User: The target is a bacterial DUF2007 domain-containing protein.

Target sequence: MDNREVMLIDSIDKAKKDRLEKLLLKNNISYFERSKGDHGFFSKSSNRKYSIYVHIDSLERAKSILEEM

Starting nanobody, numbered sequentially: QVQLQESGGGLVQAGGSLRLSCAASGRTLFLGNMGWFRQAPGKEREFVATINVNSGSTYYTDSVKGRFTISRDNAKNTVYLQMNSLKPDDTAVYYCAANYYYSGSPSGEEGYKYWGQGTQVTVSS

This is the structural model for those sequences.
């Protein structure tokens, strides 16, 4: 997950994140997510934004998935 | 793929205003950044403004800060460039550009894979 992981897409909402992760898994692409915003006790989860990262060797395949949707 | 169609260009006197629109159609679910570049005759195409359509974050080239505003209507998959206090130096073909992925540099032309055909903006003195 270190210097070989690159950001695929930034700041998407939970619905887009869930959809993308399902597609990446369906295509055997490993990924991880980071979330931001909505920090703190009273934050709503619907305001969270997510970034998805993939291994650099998977980047072009992952980009193609994004372009098809 | 995504298709981009610009509108709103035209002829305007210096000090005037125009609003450009760029409508995205086709495969729009995972759009990342949408923005505007411009190319004046005999010059290289240059960055104007961009918006991350997911976060709403904006970025502008220095020469348009305070005069131009980029915004997005998520329901219409459309971005707008409101251009106020127009100057003759703003005369150019304005191109809408988009990508699906994080590019690292929001102002770099290489980060935008999809382009409209351009709309002419002419600012007379």

Reply: All structures and outcomes here are computed predictions, not experimental measurements.

User: In the binder's CDR3, Y101 lies against target K63 and E67 and hydrogen-bonds to E67. Would Y101L bind more weakly or more strongly?

Reply: More weakly, the predictions say, with no reliable placement on the target. Leucine lacks the ring and hydroxyl that probably secure E67.

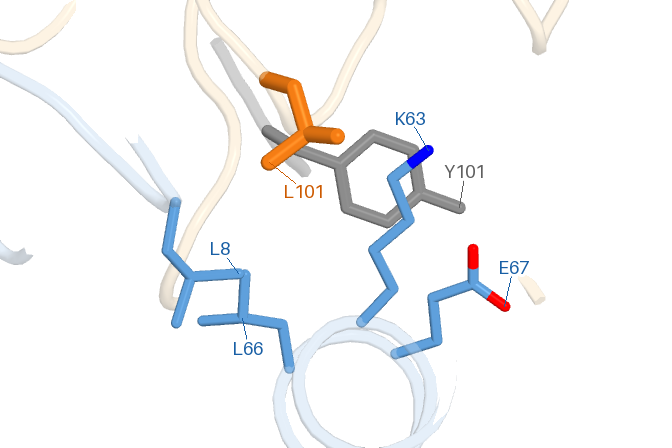
Y101L near L8, K63, L66 and E67, with the old side chain gray, the new one orange and target residues blue. Dashes in these pictures mark polar contacts in a single prediction; the text follows the consensus of the predictions, so the two can differ.

User: N54 in CDR2 touches target S11 and I12 and hydrogen-bonds to K16 and, through its backbone, K49. Is N54D expected to keep, gain or lose binding?

Reply: It is expected to lose a great deal, and its pose is uncertain. Aspartate cannot donate a side-chain hydrogen bond, and nearby target D10 may repel it.

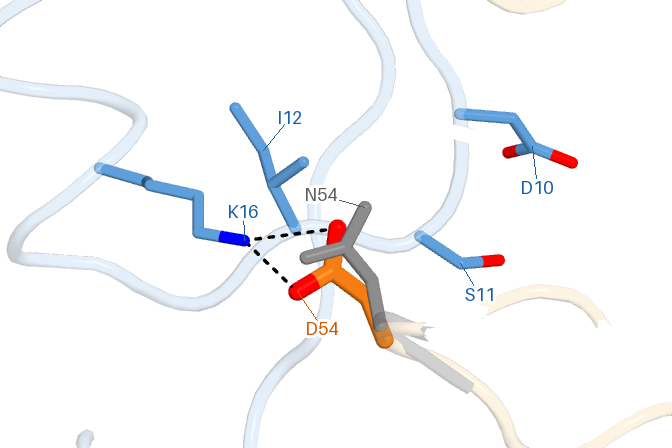
N54D near target D10, S11, I12 and K16.

User: Assume N52P+Y101F. Binder N52 only grazes target D10, while Y101 bonds to E67. Is binding predicted to drop?

Reply: Yes, sharply, and no dependable pose emerges. Proline may distort CDR2 and phenylalanine lacks the hydroxyl, but their effects cannot be separated.

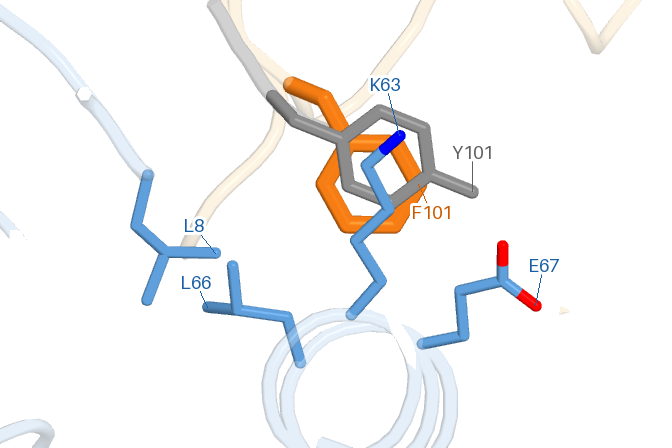
Y101F near target L8, K63, L66 and E67.

User: Binder Y100 rests on target L66 and E67, next to Y101. Is Y100P+Y101Q tolerated without loss of affinity?

Reply: No, predicted affinity falls steeply, and the binding geometry is unresolved. Two rings facing the target helix disappear together, and proline may also bend CDR3.

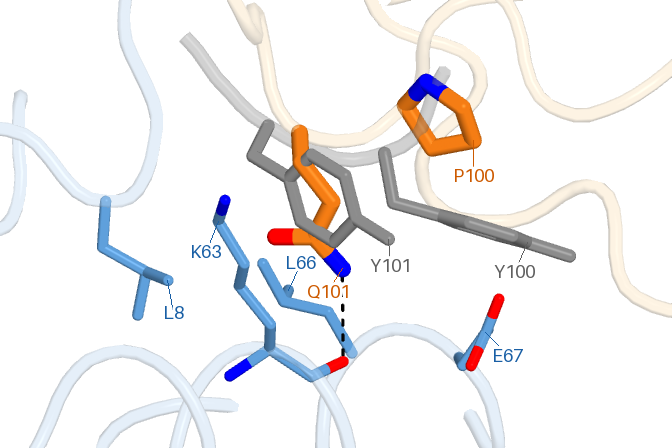
Y100P+Y101Q near target L8, K63, L66 and E67.

User: F30 in CDR1 nestles among target I9, K16, L20, L66 and M69. Would F30I bind better or worse?

Reply: Far worse in the prediction, without a trustworthy pose. Isoleucine is hydrophobic too, but probably too short and branched to fill this largely nonpolar pocket.

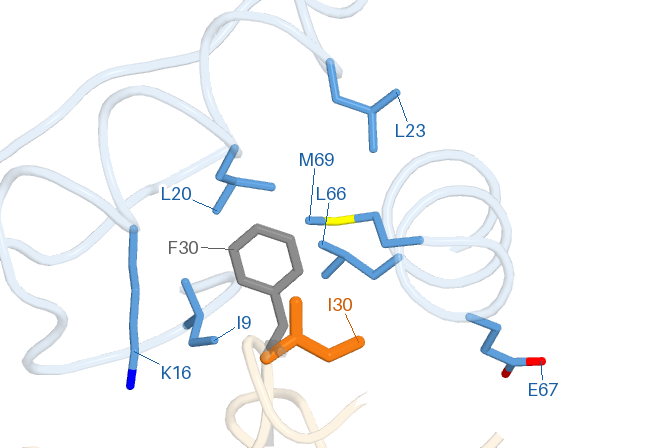
F30I near target I9, K16, L20, L23, L66, E67 and M69.

User: Would Y101Q alone, at the position touching target K63 and E67, weaken or strengthen binding?

Reply: It is predicted to weaken it. Glutamine touches and hydrogen-bonds to K63 but lets go of E67, apparently a poor trade.

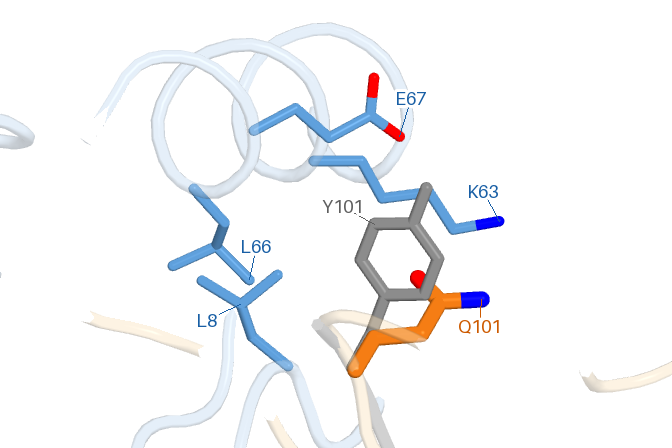
Y101Q near target L8, K63, L66 and E67.

User: Binder L29 contacts target K16, R19 and M69, with backbone hydrogen bonds to K16 and M69. Binder S55 brushes S11. Should L29Y+S55D keep, gain or lose binding?

Reply: It is predicted to gain, and becomes the current lead. Y29 keeps those neighbors but loses the M69 backbone bond, D55 hydrogen-bonds to S11, and binder F30 now reaches target L23. A ring may suit the long K16 and R19 side chains, and a carboxylate suits serine's hydroxyl, but this step cannot divide the credit.

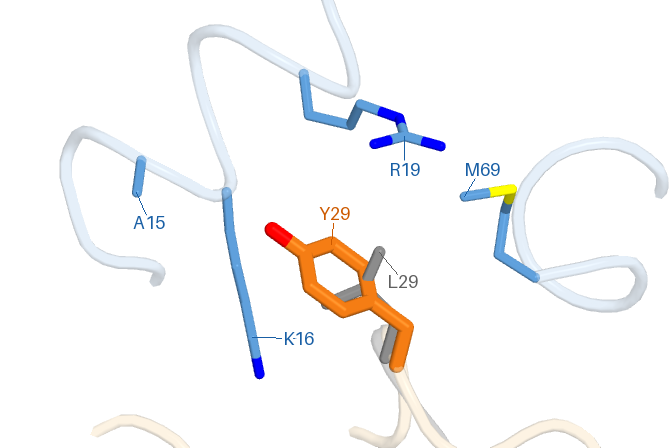
L29Y near target A15, K16, R19 and M69.

User: Assume N54Q in the current lead, where N54 meets target S11, I12, K16 and K49. Is binding predicted to drop?

Reply: No, it is predicted to stay about level, so N54 remains. Glutamine reproduces its contacts, although F30 slips off L23. Given the aspartate result, a neutral amide seems to matter more than length.

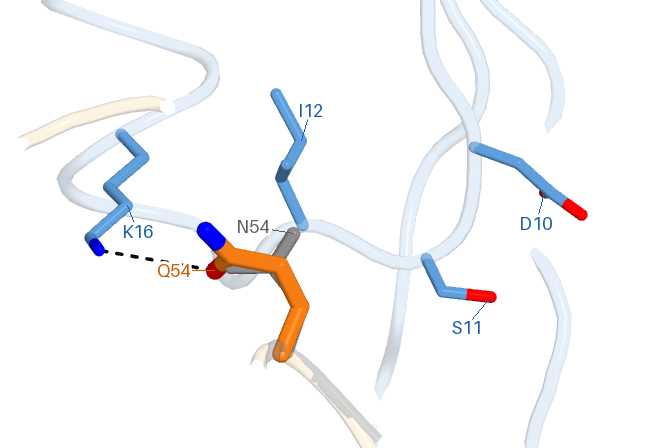
N54Q near target D10, S11, I12 and K16.

User: Binder N54 bonds to target K16 and K49, and Y101 now touches K63, L66 and E67. Is N54I+Y101R tolerated?

Reply: No, much of the predicted affinity is lost, with no convincing pose. Isoleucine has no polar side-chain group, and arginine may be repelled by K63. Either could be responsible.

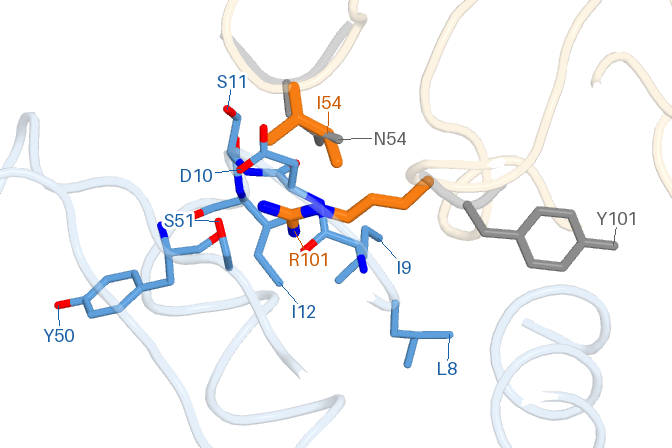
N54I+Y101R overlaid on the earlier design's pose, with target L8, I9, D10, S11, I12, Y50 and S51.

User: L31 in CDR1 has no consistent target contact. Would L31Y bind better or worse than the current lead?

Reply: Much worse, by prediction, and its placement is unclear. The contacts do not explain this; perhaps the larger ring disturbs the loop carrying F30.

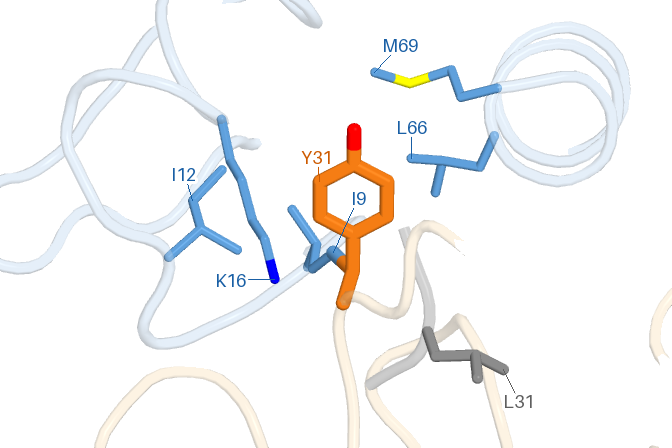
L31Y near target I9, I12, K16, L66 and M69.

User: Binder Y29 lies along target K16, R19 and M69, and N54 bonds to K16 and K49. Would Y29E+N54V bind more weakly or more strongly?

Reply: Far more weakly, the model suggests, with no credible pose. Glutamate could pair with K16 or R19, but losing the ring, the amide or both probably outweighs that.

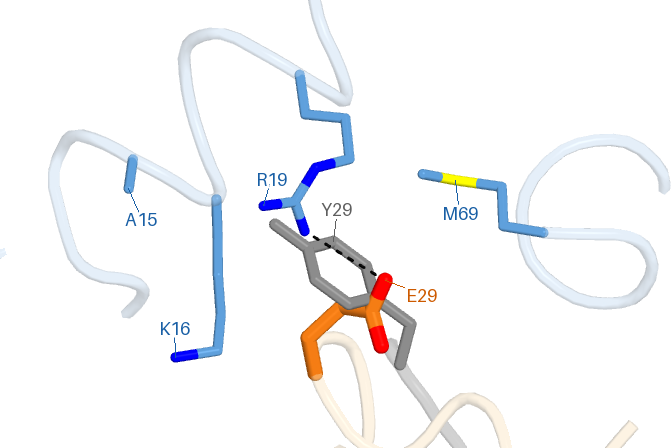
Y29E near target A15, K16, R19 and M69.

User: Is Y29M, at that same site beside target K16, R19 and M69, expected to keep, gain or lose binding?

Reply: It is expected to lose binding. Methionine keeps the backbone bond to K16 and restores the one to M69, but stops packing against K16, while F30 loses L23. With D55 unchanged, this suggests the tyrosine itself contributes.

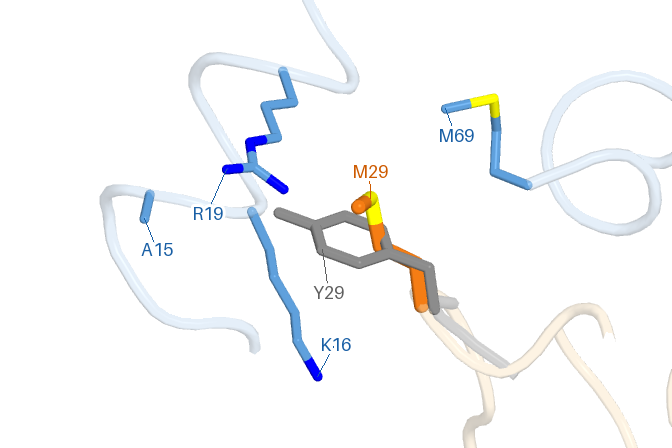
Y29M near target A15, K16, R19 and M69.

User: R27 in CDR1 touches target E68 and M69 and hydrogen-bonds to the E68 backbone. Assume R27S. Is binding predicted to drop?

Reply: No, it is predicted to rise, making this the current lead. Serine keeps both neighbors and bonds to the E67 backbone instead. Binder Q1 gains a backbone bond with E67, and binder Y114 settles against that residue. A smaller side chain may let the binder sit closer.

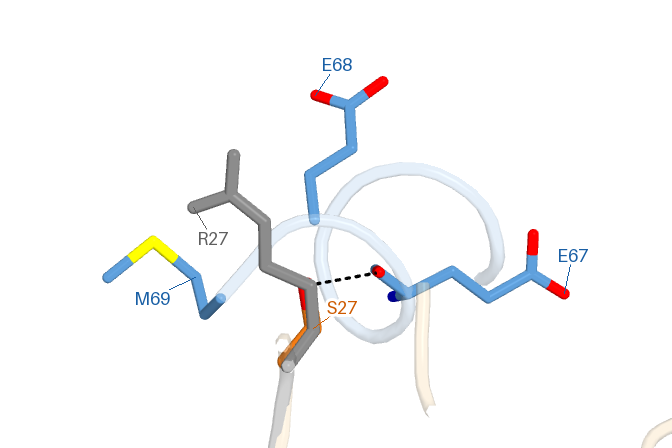
R27S near target E67, E68 and M69.

User: Binder S27 now bonds to the target's E67 backbone, and T28 skims M69. Is S27P+T28D tolerated?

Reply: No, predicted affinity drops heavily and the pose becomes doubtful. Proline cannot donate a hydrogen bond, and aspartate adds negative charge near an acidic stretch of the target. Either may hurt.

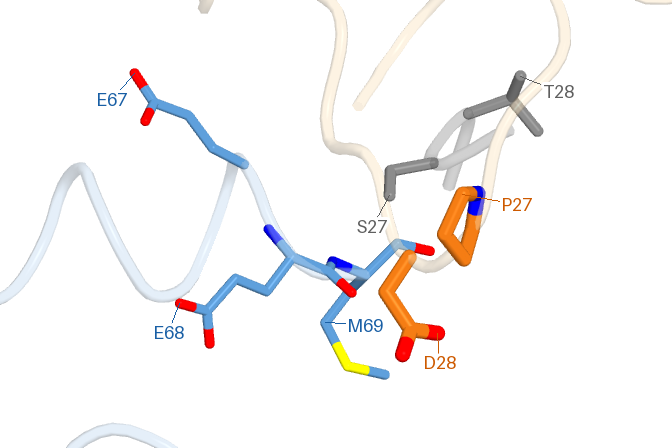
S27P+T28D overlaid on the earlier design's pose, with target E67, E68 and M69.

User: Binder D55 bonds to target S11, and Y101 now spans L8, K63, L66 and E67. Would D55E+Y101S bind better or worse?

Reply: Worse than the current lead, as modelled. E55 still touches S11 but loses the hydrogen bond and approaches the like-charged D10. S101 retains only K63. Both plausibly cost binding, even though binder K113 gains packing against E67.

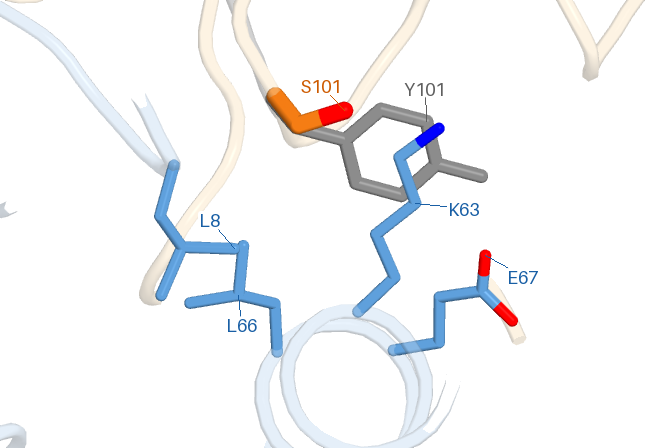
Y101S near target L8, K63, L66 and E67.

User: Binder S27 bonds to target E67, while Y102 rests against M7 and pairs backbones with L8. Would S27A+Y102K bind more weakly or more strongly?

Reply: Much more weakly in the prediction, with no settled pose. Alanine drops a hydroxyl, and lysine puts a charge where a ring covered nonpolar M7. Their shares are unknown.

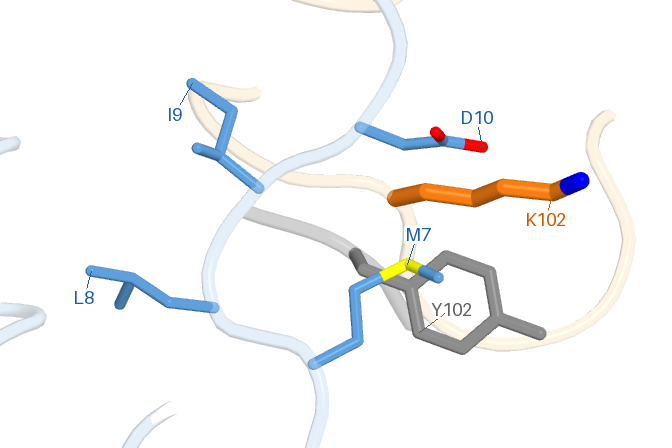
Y102K near target M7, L8, I9 and D10.

User: With Y101 touching target L8, K63, L66 and E67 in the current lead, is Y101L expected to keep, gain or lose binding?

Reply: A large loss is expected. Leucine holds L8 and K63 but misses L66 and E67, and binder Y102 loses its backbone bond with L8. Tyrosine seems to bridge the target's strand and helix, steadying its neighbor.

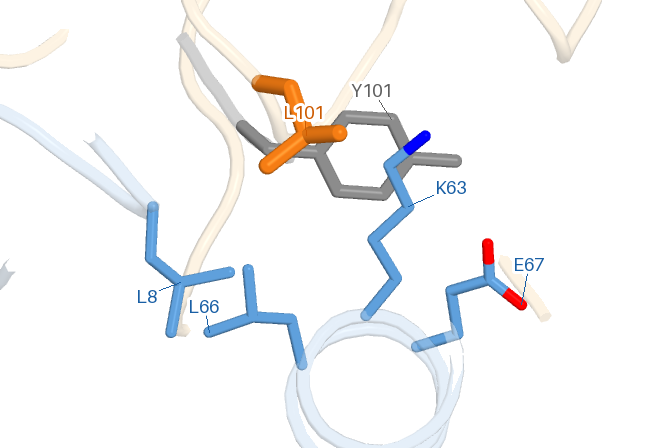
Y101L near target L8, K63, L66 and E67.

User: Which design comes out best overall?

Reply: The one carrying R27S+L29Y+S55D. It is predicted to bind far better than the start, with moderate confidence in the interface.

Final sequence: QVQLQESGGGLVQAGGSLRLSCAASGSTYFLGNMGWFRQAPGKEREFVATINVNDGSTYYTDSVKGRFTISRDNAKNTVYLQMNSLKPDDTAVYYCAANYYYSGSPSGEEGYKYWGQGTQVTVSS

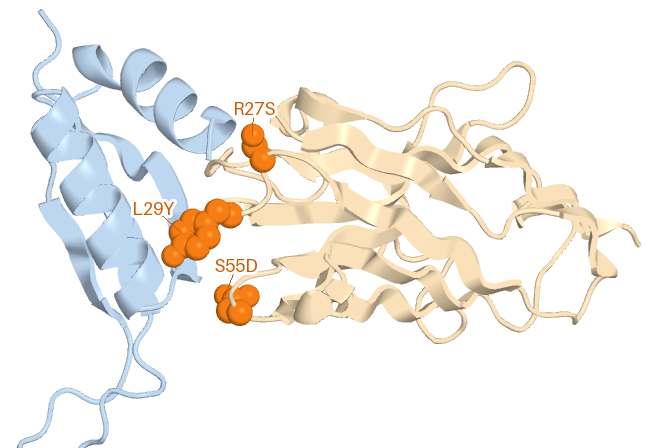
The final complex, with the target pale blue, the binder pale orange and side chains that differ from the start as orange spheres.

User: What does this target want from a binder?

Reply: The predictions favor aromatic side chains against its helices: F30 in the pocket of target L20, L23, L66 and M69, Y29 along K16 and R19, and Y101 reaching from L8 to E67. Binder Y100 and Y102 cover L66 and M7, though neither is replaced alone.

Among the binder's polar positions, they favor a small serine at 27, a neutral amide at 54 and, less certainly, aspartate at 55 facing target S11. Target E67 is a hub, hydrogen-bonding with binder Q1, S27, Y101 and Y114 and forming a salt bridge with K113.

They disfavor nonaromatic replacements at 29, 30 and 101, aspartate at 54 and tyrosine at 31. Loop prolines and glutamate at 55 also look risky, although they appear only alongside other replacements.